Changing an antibody's interface with a DUF4258 domain-containing protein

Target, a DUF4258 domain-containing protein from Bacteroidota: MNFEFSKHAIDQIEHRFISKEMVLSVVLHPDSIVDQDETTRIYSKLVDEDSKFYLYRVFVNYLKDPLVIITAYRTSKIKRYGY

Starting antibody Fv: VH: EVQLVESGGGLIQPGGSLRLSCVVSGFSVSSYSMSWIRQAPGKGLEWVSVINVSSSTYYADSVKGRFTISRDSSQNTLYLQMNSLRAEDTAVYYCARTGIHTQAWGQGTLVTVSS VL: DIQMTQSPSPLSASVGDRVTITCQASQDIIEFLNWYQQKPGKAPKLLIHDDDILEAGVPSRFSGSGSGTDFTFTISSLQPEDIATYYCQQRFNIPSTFGGGTKVEIK

Backbone model:
């Protein structure tokens, strides 16, 4: 399964200090995948970073081939998402 | 020791041009996202421009098309080329290295745009 | 662009008071909000990043809380050296917009 980054996604993850490598790890080995809408899926993974857990949420346009990563962020407010 | 030193500010007439420089030491200017932030006298902070590690550039709408951010790794210097200056561009201009744990700011350089 | 609405401005308080400054984003910014302190004639200083994480060397009387669109900055017991203007900044989207600032004064 192939993923590409949109230009917007590259700029957003850089702005948020998230590496491309981490985003790829999330989409390749997610803890969950949920539909956001008719075009977008959210890939989520709980990651331990320096003894602190973060939930990574990666937004993918799944109607594209290859699949397109639209944006991503991470949050330490993990209970907000049922974790 | 991380240092950022701005220069190139001064008094200029409307429609004029200035180039600001920010010489950095203690890190490479190309290894971090670098920003310009300005503050008009007695006013709040306004984001102006960023150049990312990828070299993508972004500008506030108020300066788009008039200002250009760039950097020179060999001189370890960030630049802001300001063209078609207006009175509302009068401000102290700060350069900043932006990061979660590694933010650093210069002391600023004053640009005054007045007849 | 994400609008950042900061209040109050200005704020007067006595030494020892609990001071609270709020910042509201025009859209969900998760926890991507920084707080800065600026003293006259000086560059801004980052105090808190990502909502509630104190920078090294920042006194524990400073704290942040919130998420989504509503964020609060607190000085638990105002000291004379805390006289400054405080700014919030979102770092979720480009451009990384600032709030309008809150000038904290004694009395």
């Amino acid at each position: 399964m192939n993923f590409e980054f949109s230009k917007h996604a590259i700029d957003q993850i850089e702005h948020r200090f998230i590496s491309k490598e981490m985003v790829l790890s999330v989409v390749l080995h997610p803890d969950s995948i949920v539909d956001q809408d008719e075009t977008t899926r959210i890939y989520s993974k709980l990651v331990d970073e320096d003894s602190k857990f973060y939930l990574y949420r990666v937004f993918v346009n799944y109607l594209k081939d290859p699949l397109v990563i639209i944006t991503a962020y991470r949050t330490s407010k993990i209970k907000r998402y049922g974790y | 020791e991380v240092q950022l030193v701005e220069s190139g500010g001064g008094l200029i007439q409307p429609g004029g041009s200035l180039r600001l420089s920010c010489v950095v030491s203690g890190f490479s200017v190309s290894s971090y996202s670098m920003s310009w932030i300005r503050q008009a006298p007695g006013k709040g902070l306004e984001w102006v421009s960023v150049i990312n590690v990828s070299s993508s550039t972004y500008y506030a709408d108020s300066v788009k098309g008039r200002f250009t951010i760039s950097r020179d790794s060999s001189q370890n210097t960030l630049y802001l080329q300001m063209n078609s200056l207006r009175a509302e561009d009068t401000a102290v201009y700060y350069c900043a290295r932006t990061g979660i744990h590694t933010q650093a700011w210069g002391q600023g350089t004053l640009v005054t745009v007045s007849s | 662009d994400i609008q950042m609405t900061q209040s109050p401005s200005p704020l007067s308080a006595s030494v020892g008071d609990r001071v609270t400054i709020t910042c509201q984003a025009s859209q969900d910014i998760i926890e991507f909000l920084n707080w800065y302190q600026q003293k006259p004639g000086k560059a801004p200083k980052l105090l808190i990043h990502d909502d509630d994480i104190l920078e090294a060397g920042v006194p524990s009387r400073f704290s942040g809380s919130g998420s989504g669109t509503d964020f609060t900055f607190t000085i638990s017991s105002l000291q004379p050296e805390d006289i400054a203007t405080y700014y919030c900044q979102q770092r979720f989207n480009i451009p990384s917009t600032f709030g309008g600032g809150t000038k904290v004064e004694i009395k």

The site combined a helical stretch of the target (Asp11, Gln12, Glu14, His15, Arg16), the adjoining loop residue Phe17, and a patch running from Tyr73 through Lys77 to Arg80. The heavy chain mainly faced Asp11 and Glu14, while the light chain covered most of the remainder. Antibody residues are labelled heavy or light and numbered sequentially along each chain; all others belong to the target.

Every structure and every effect on binding here was a computed prediction, not a measurement. Each candidate was compared with the template, the best design up to that point.

The first candidate had tryptophan in place of light Phe92, and predicted binding was about the same. Both rings, in CDR-L3, lay against Arg16 and Tyr73, and the backbone hydrogen bond to Arg16 persisted. The larger ring apparently fitted without adding much, and the template stayed.

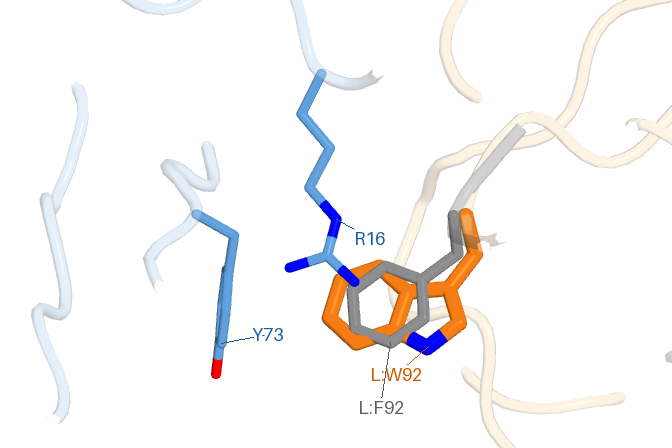
Tryptophan in place of light Phe92 beside target Arg16 and Tyr73, with the old side chain gray, the new one orange and target residues blue. Here and below, any dashes link polar atoms that lie close in one sampled model; only those that persist from model to model count as bonds in the text.

With aspartate in place of heavy Ser54, predicted binding was far weaker. This CDR-H2 serine had hydrogen-bonded to Glu14, and the candidate gave no reliable bound structure. A negative charge near Glu14 and Asp11 was probably repelled where a neutral hydroxyl had been welcome.

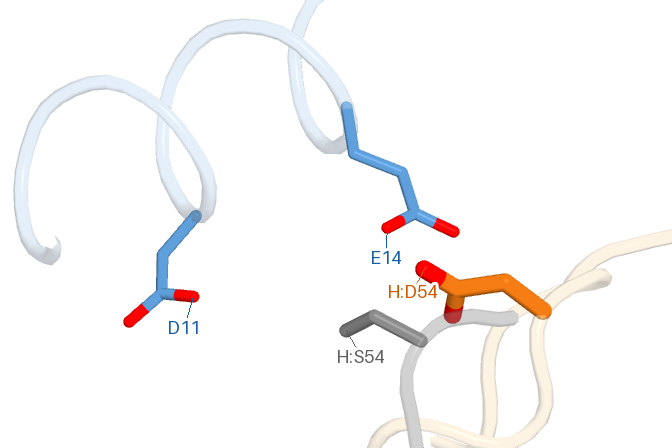
Aspartate in place of heavy Ser54, near target Asp11 and Glu14.

The next candidate combined arginine in place of heavy Ser33, tyrosine in place of heavy Val53, lysine in place of light Phe92 and asparagine in place of light Ser96. Predicted binding was much weaker, and its placement on the target was uncertain. Lysine would have brought positive charge toward Arg16, and asparagine might have disturbed the serine's hydrogen bond to His15. Both heavy changes added bulk near Glu14, so no single cause could be identified.

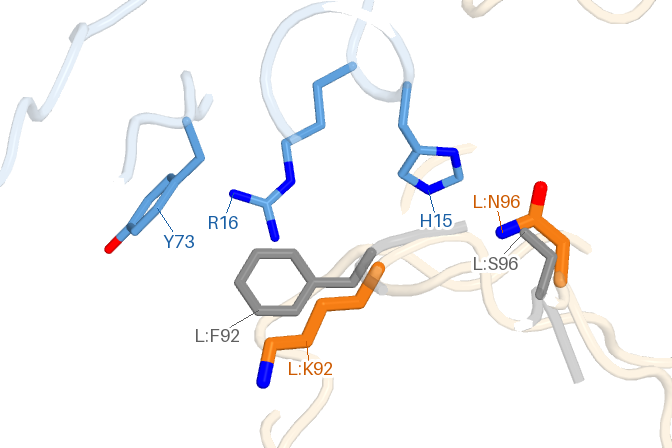
Lysine in place of light Phe92 and asparagine in place of light Ser96, with target His15, Arg16 and Tyr73.

Serine in place of heavy Asn52, together with aspartate in place of light Phe92, made predicted binding far weaker. No dependable complex emerged. The asparagine had rested against Glu14 and the phenylalanine against Arg16 and Tyr73, so shrinking both may have cost more than attraction to Arg16 could repay.

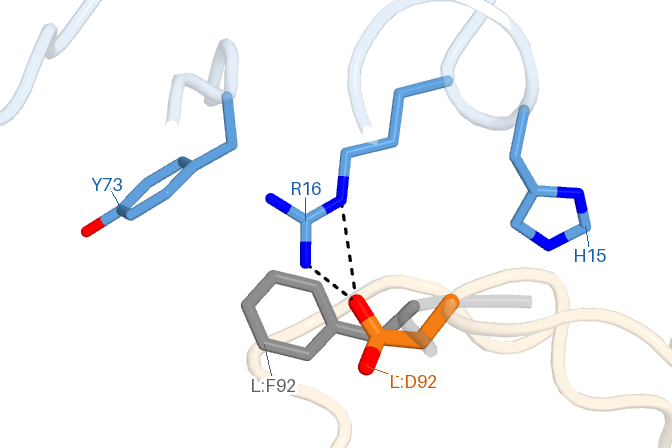
Aspartate in place of light Phe92, with target His15, Arg16 and Tyr73.

Another candidate carried tyrosine in place of heavy Thr98, lysine in place of light Ile53, glutamate in place of light Phe92 and threonine in place of light Asn93. Predicted binding was far weaker, with no trustworthy arrangement of the partners. The first two positions had only grazed Phe17 and Lys52, respectively, whereas light Asn93 had hydrogen-bonded to Gln12 and Arg16. Losing the ring at light 92 was a recurring suspect, though never tested alone.

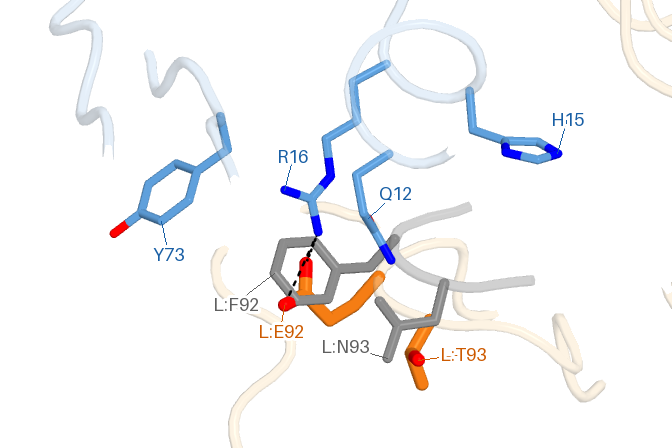
Glutamate in place of light Phe92 and threonine in place of light Asn93, with target Gln12, His15, Arg16 and Tyr73.

Phenylalanine in place of heavy Asn52 gave stronger predicted binding. Where asparagine had packed only against Glu14, the ring lay across Asp11, Glu14 and His15, and light Ile94 also reached Asp11. Even charged side chains have carbon stems, which a broad ring could plausibly cover. This candidate became the template.

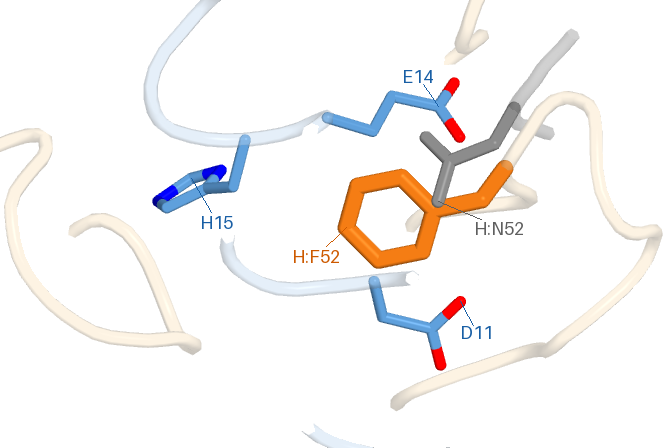
Phenylalanine in place of heavy Asn52, with target Asp11, Glu14 and His15.

Predicted binding was far weaker with leucine in place of light Arg91. The backbone hydrogen bond to His15 survived, but packing against Phe17 disappeared, perhaps because leucine lacked arginine's reach. Light Ser67 also lost a hydrogen bond to Arg80, and light Ile94 left Asp11.

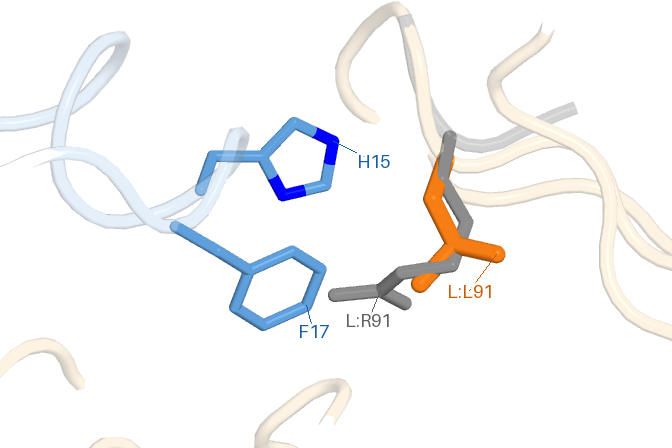
Leucine in place of light Arg91, with target His15 and Phe17.

A further candidate had asparagine in place of heavy Phe52, tyrosine in place of light Asp28, leucine in place of light Glu31 and glutamate in place of light Asp52. Predicted binding was much weaker, and the complex could not be modelled with confidence. Besides undoing the helpful ring, it removed the groups that had formed a salt bridge with Arg80 (light Asp28) and hydrogen bonds along Thr75 to Lys77 (light Glu31). It also lengthened the acid paired with Lys77. Any of these could have contributed.

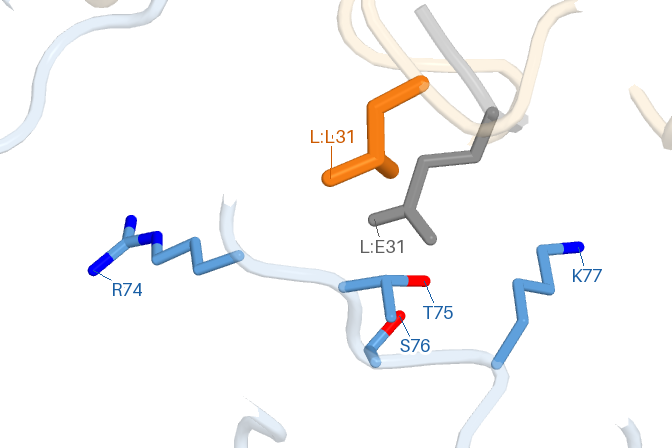
Leucine in place of light Glu31, laid onto the earlier design's pose, with target Arg74, Thr75, Ser76 and Lys77.

Next came threonine in place of heavy Val53, arginine in place of heavy Ile100, valine in place of light Ile30 and aspartate in place of light Asn93. Predicted binding was stronger. Threonine kept valine's shape and contacts while adding a hydrogen bond to Glu14, and aspartate turned a hydrogen bond with Arg16 into a salt bridge. The CDR-H3 arginine still packed against Phe17 and now bonded to its backbone, although it sat near the like-charged Arg74. Light Val30 stayed against Tyr73. Better polar pairing seemed a likely explanation, but the credit could not be divided, and all four changes entered the template.

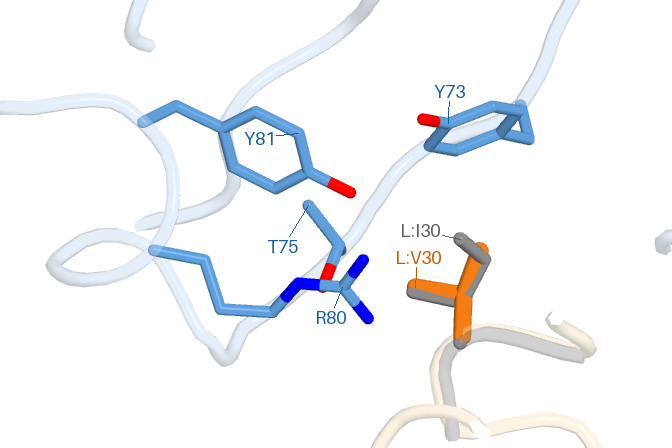
Valine in place of light Ile30, with target Tyr73, Thr75, Arg80 and Tyr81.

Glutamate in place of heavy Ser33, paired with valine in place of light Ile94, made predicted binding stronger. The CDR-H1 serine had scarcely reached Glu14; glutamate made a backbone hydrogen bond with it and also bonded to His15. Valine kept contact with His15 but gave up Asp11. Light Arg91 gained a hydrogen bond to His15, and heavy His101 took over packing on Phe17 from heavy Arg100, which no longer sat near Arg74. Fuller engagement of His15 may have helped, and both changes were carried forward.

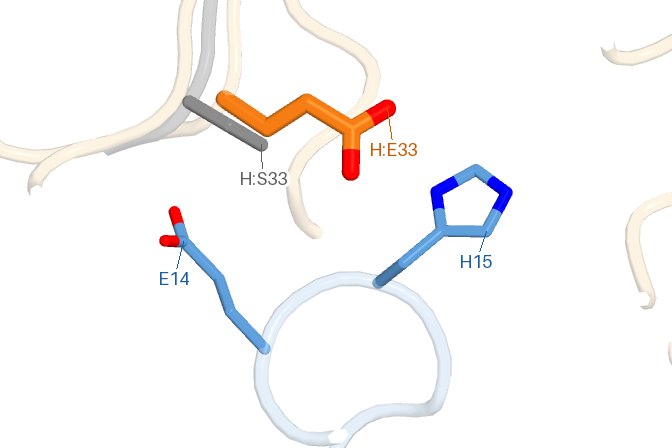
Glutamate in place of heavy Ser33, with target Glu14 and His15.

With asparagine in place of heavy Thr102, predicted binding was weaker. Neither residue touched the target consistently, so direct contacts did not explain this. Heavy Arg100 regained Phe17 while light Arg91 lost it, suggesting an indirect shift around CDR-H3.

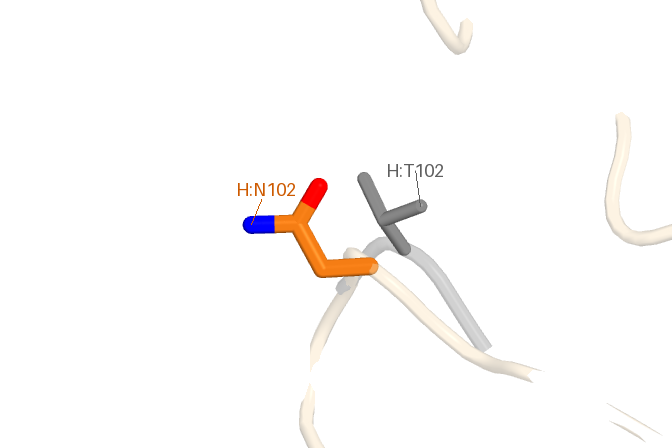
Asparagine in place of heavy Thr102, with no target residue close enough to be drawn.

One candidate joined arginine in place of heavy Tyr32, leucine in place of heavy Phe52, proline in place of heavy Ser56 and tyrosine in place of light Phe92. Predicted binding was far weaker. Leucine packed only against Asp11, proline lost the serine's hydrogen bond to Asp11, and the new tyrosine kept Arg16 but lost Tyr73. The arginine made no lasting contact. Heavy Glu33 and heavy Thr53 also lost bonds to Glu14, and new ones from heavy Ser54 apparently did not compensate.

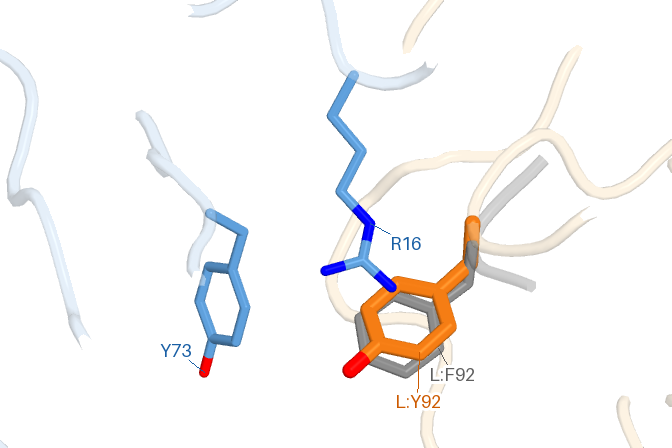
Tyrosine in place of light Phe92, with target Arg16 and Tyr73.

Arginine in place of heavy Tyr32, this time with serine in place of light Asp52, gave weaker predicted binding. Heavy position 32 only brushed Glu14 before and after, while the CDR-L2 serine gave up a salt bridge with Lys77. That loss was the likelier cause, though it was not isolated, and heavy His101 also left Phe17.

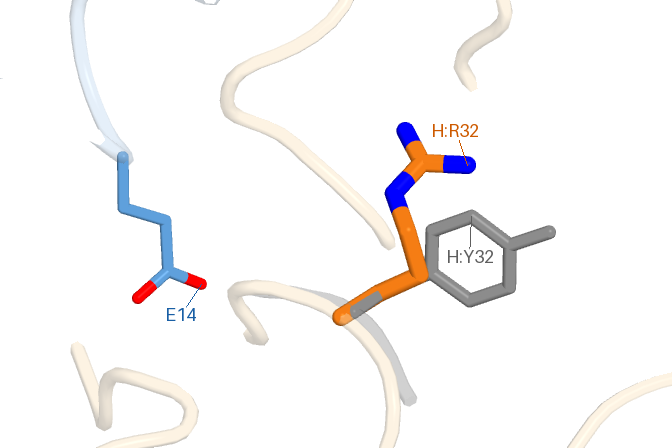
Arginine in place of heavy Tyr32, near target Glu14.

Tryptophan in place of light Phe92, now on the updated template, left predicted binding essentially unchanged. It preserved the contacts with Arg16 and Tyr73, and phenylalanine was retained.

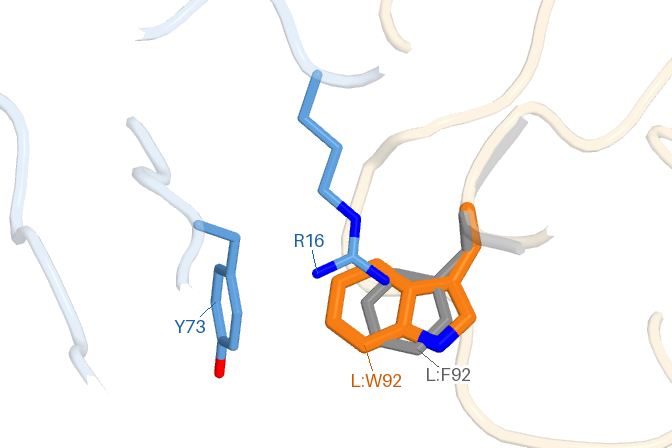
Tryptophan in place of light Phe92, with target Arg16 and Tyr73.

A candidate with asparagine in place of heavy Glu33, histidine in place of heavy Ser56, tryptophan in place of heavy His101 and threonine in place of light Val30 had far weaker predicted binding. Asparagine packed against Glu14 but lost glutamate's hydrogen bonds, and tryptophan did not keep the contact with Phe17. Histidine still bonded to Asp11, and threonine still met Tyr73. Heavy Arg100 gained a salt bridge with Glu49 but approached Arg74 again, while light Asp28 lost Arg80 and light Glu31 lost a bond to Ser76. The damage appeared to be spread across both chains.

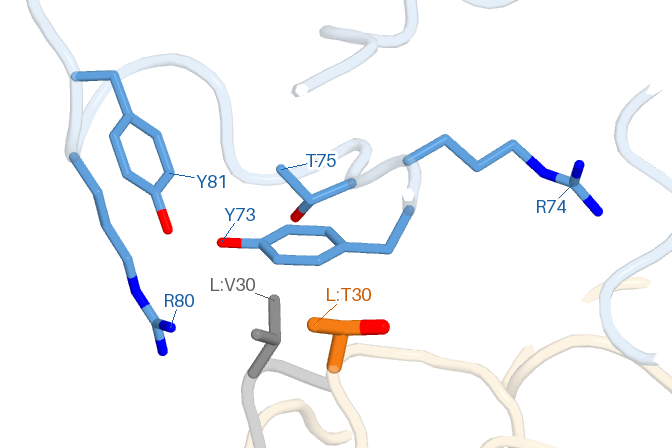
Threonine in place of light Val30, with target Tyr73, Arg74, Thr75, Arg80 and Tyr81.

The best design overall carried heavy Glu33, Phe52, Thr53 and Arg100 with light Val30, Asp93 and Val94. Its interface was modelled with confidence, and its predicted binding was far stronger than the starting antibody's.

Final design: VH: EVQLVESGGGLIQPGGSLRLSCVVSGFSVSSYEMSWIRQAPGKGLEWVSVIFTSSSTYYADSVKGRFTISRDSSQNTLYLQMNSLRAEDTAVYYCARTGRHTQAWGQGTLVTVSS VL: DIQMTQSPSPLSASVGDRVTITCQASQDIVEFLNWYQQKPGKAPKLLIHDDDILEAGVPSRFSGSGSGTDFTFTISSLQPEDIATYYCQQRFDVPSTFGGGTKVEIK

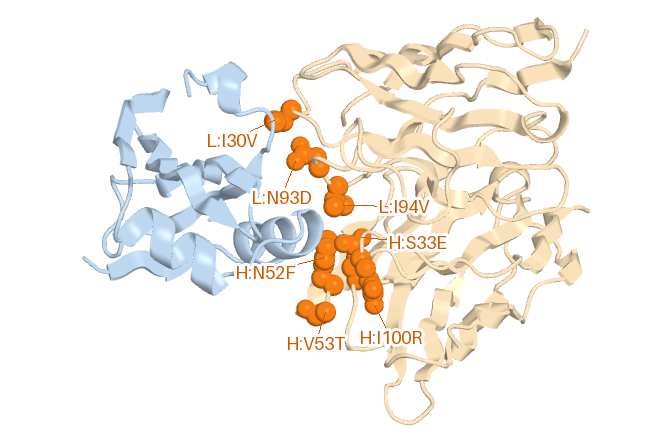
The final complex, with the target pale blue, the antibody pale orange and side chains that differ from the start as orange spheres.

Against the target's Asp11, Glu14 and His15, the predictions favored an aromatic ring at heavy 52, the only gain traced to a single change. Around it they favored neutral hydroxyls at heavy 53, 54, 56 and 58 for the two acids, with heavy Glu33 and light Ser96 bonding to His15. They also favored the long light Arg91 reaching His15 and Phe17, and phenylalanine or tryptophan at light 92 against Arg16 and Tyr73. On less direct evidence, they favored acids at light 93 for Arg16, light 51 and 52 for Lys77, light 28 for Arg80 and light 31 for Thr75 and Ser76.

The clearest changes to avoid, by these predictions, were aspartate at heavy 54, leucine at light 91 and, less severely, asparagine at heavy 102. Charged residues at light 92 also looked risky, though they were only ever tried alongside other changes.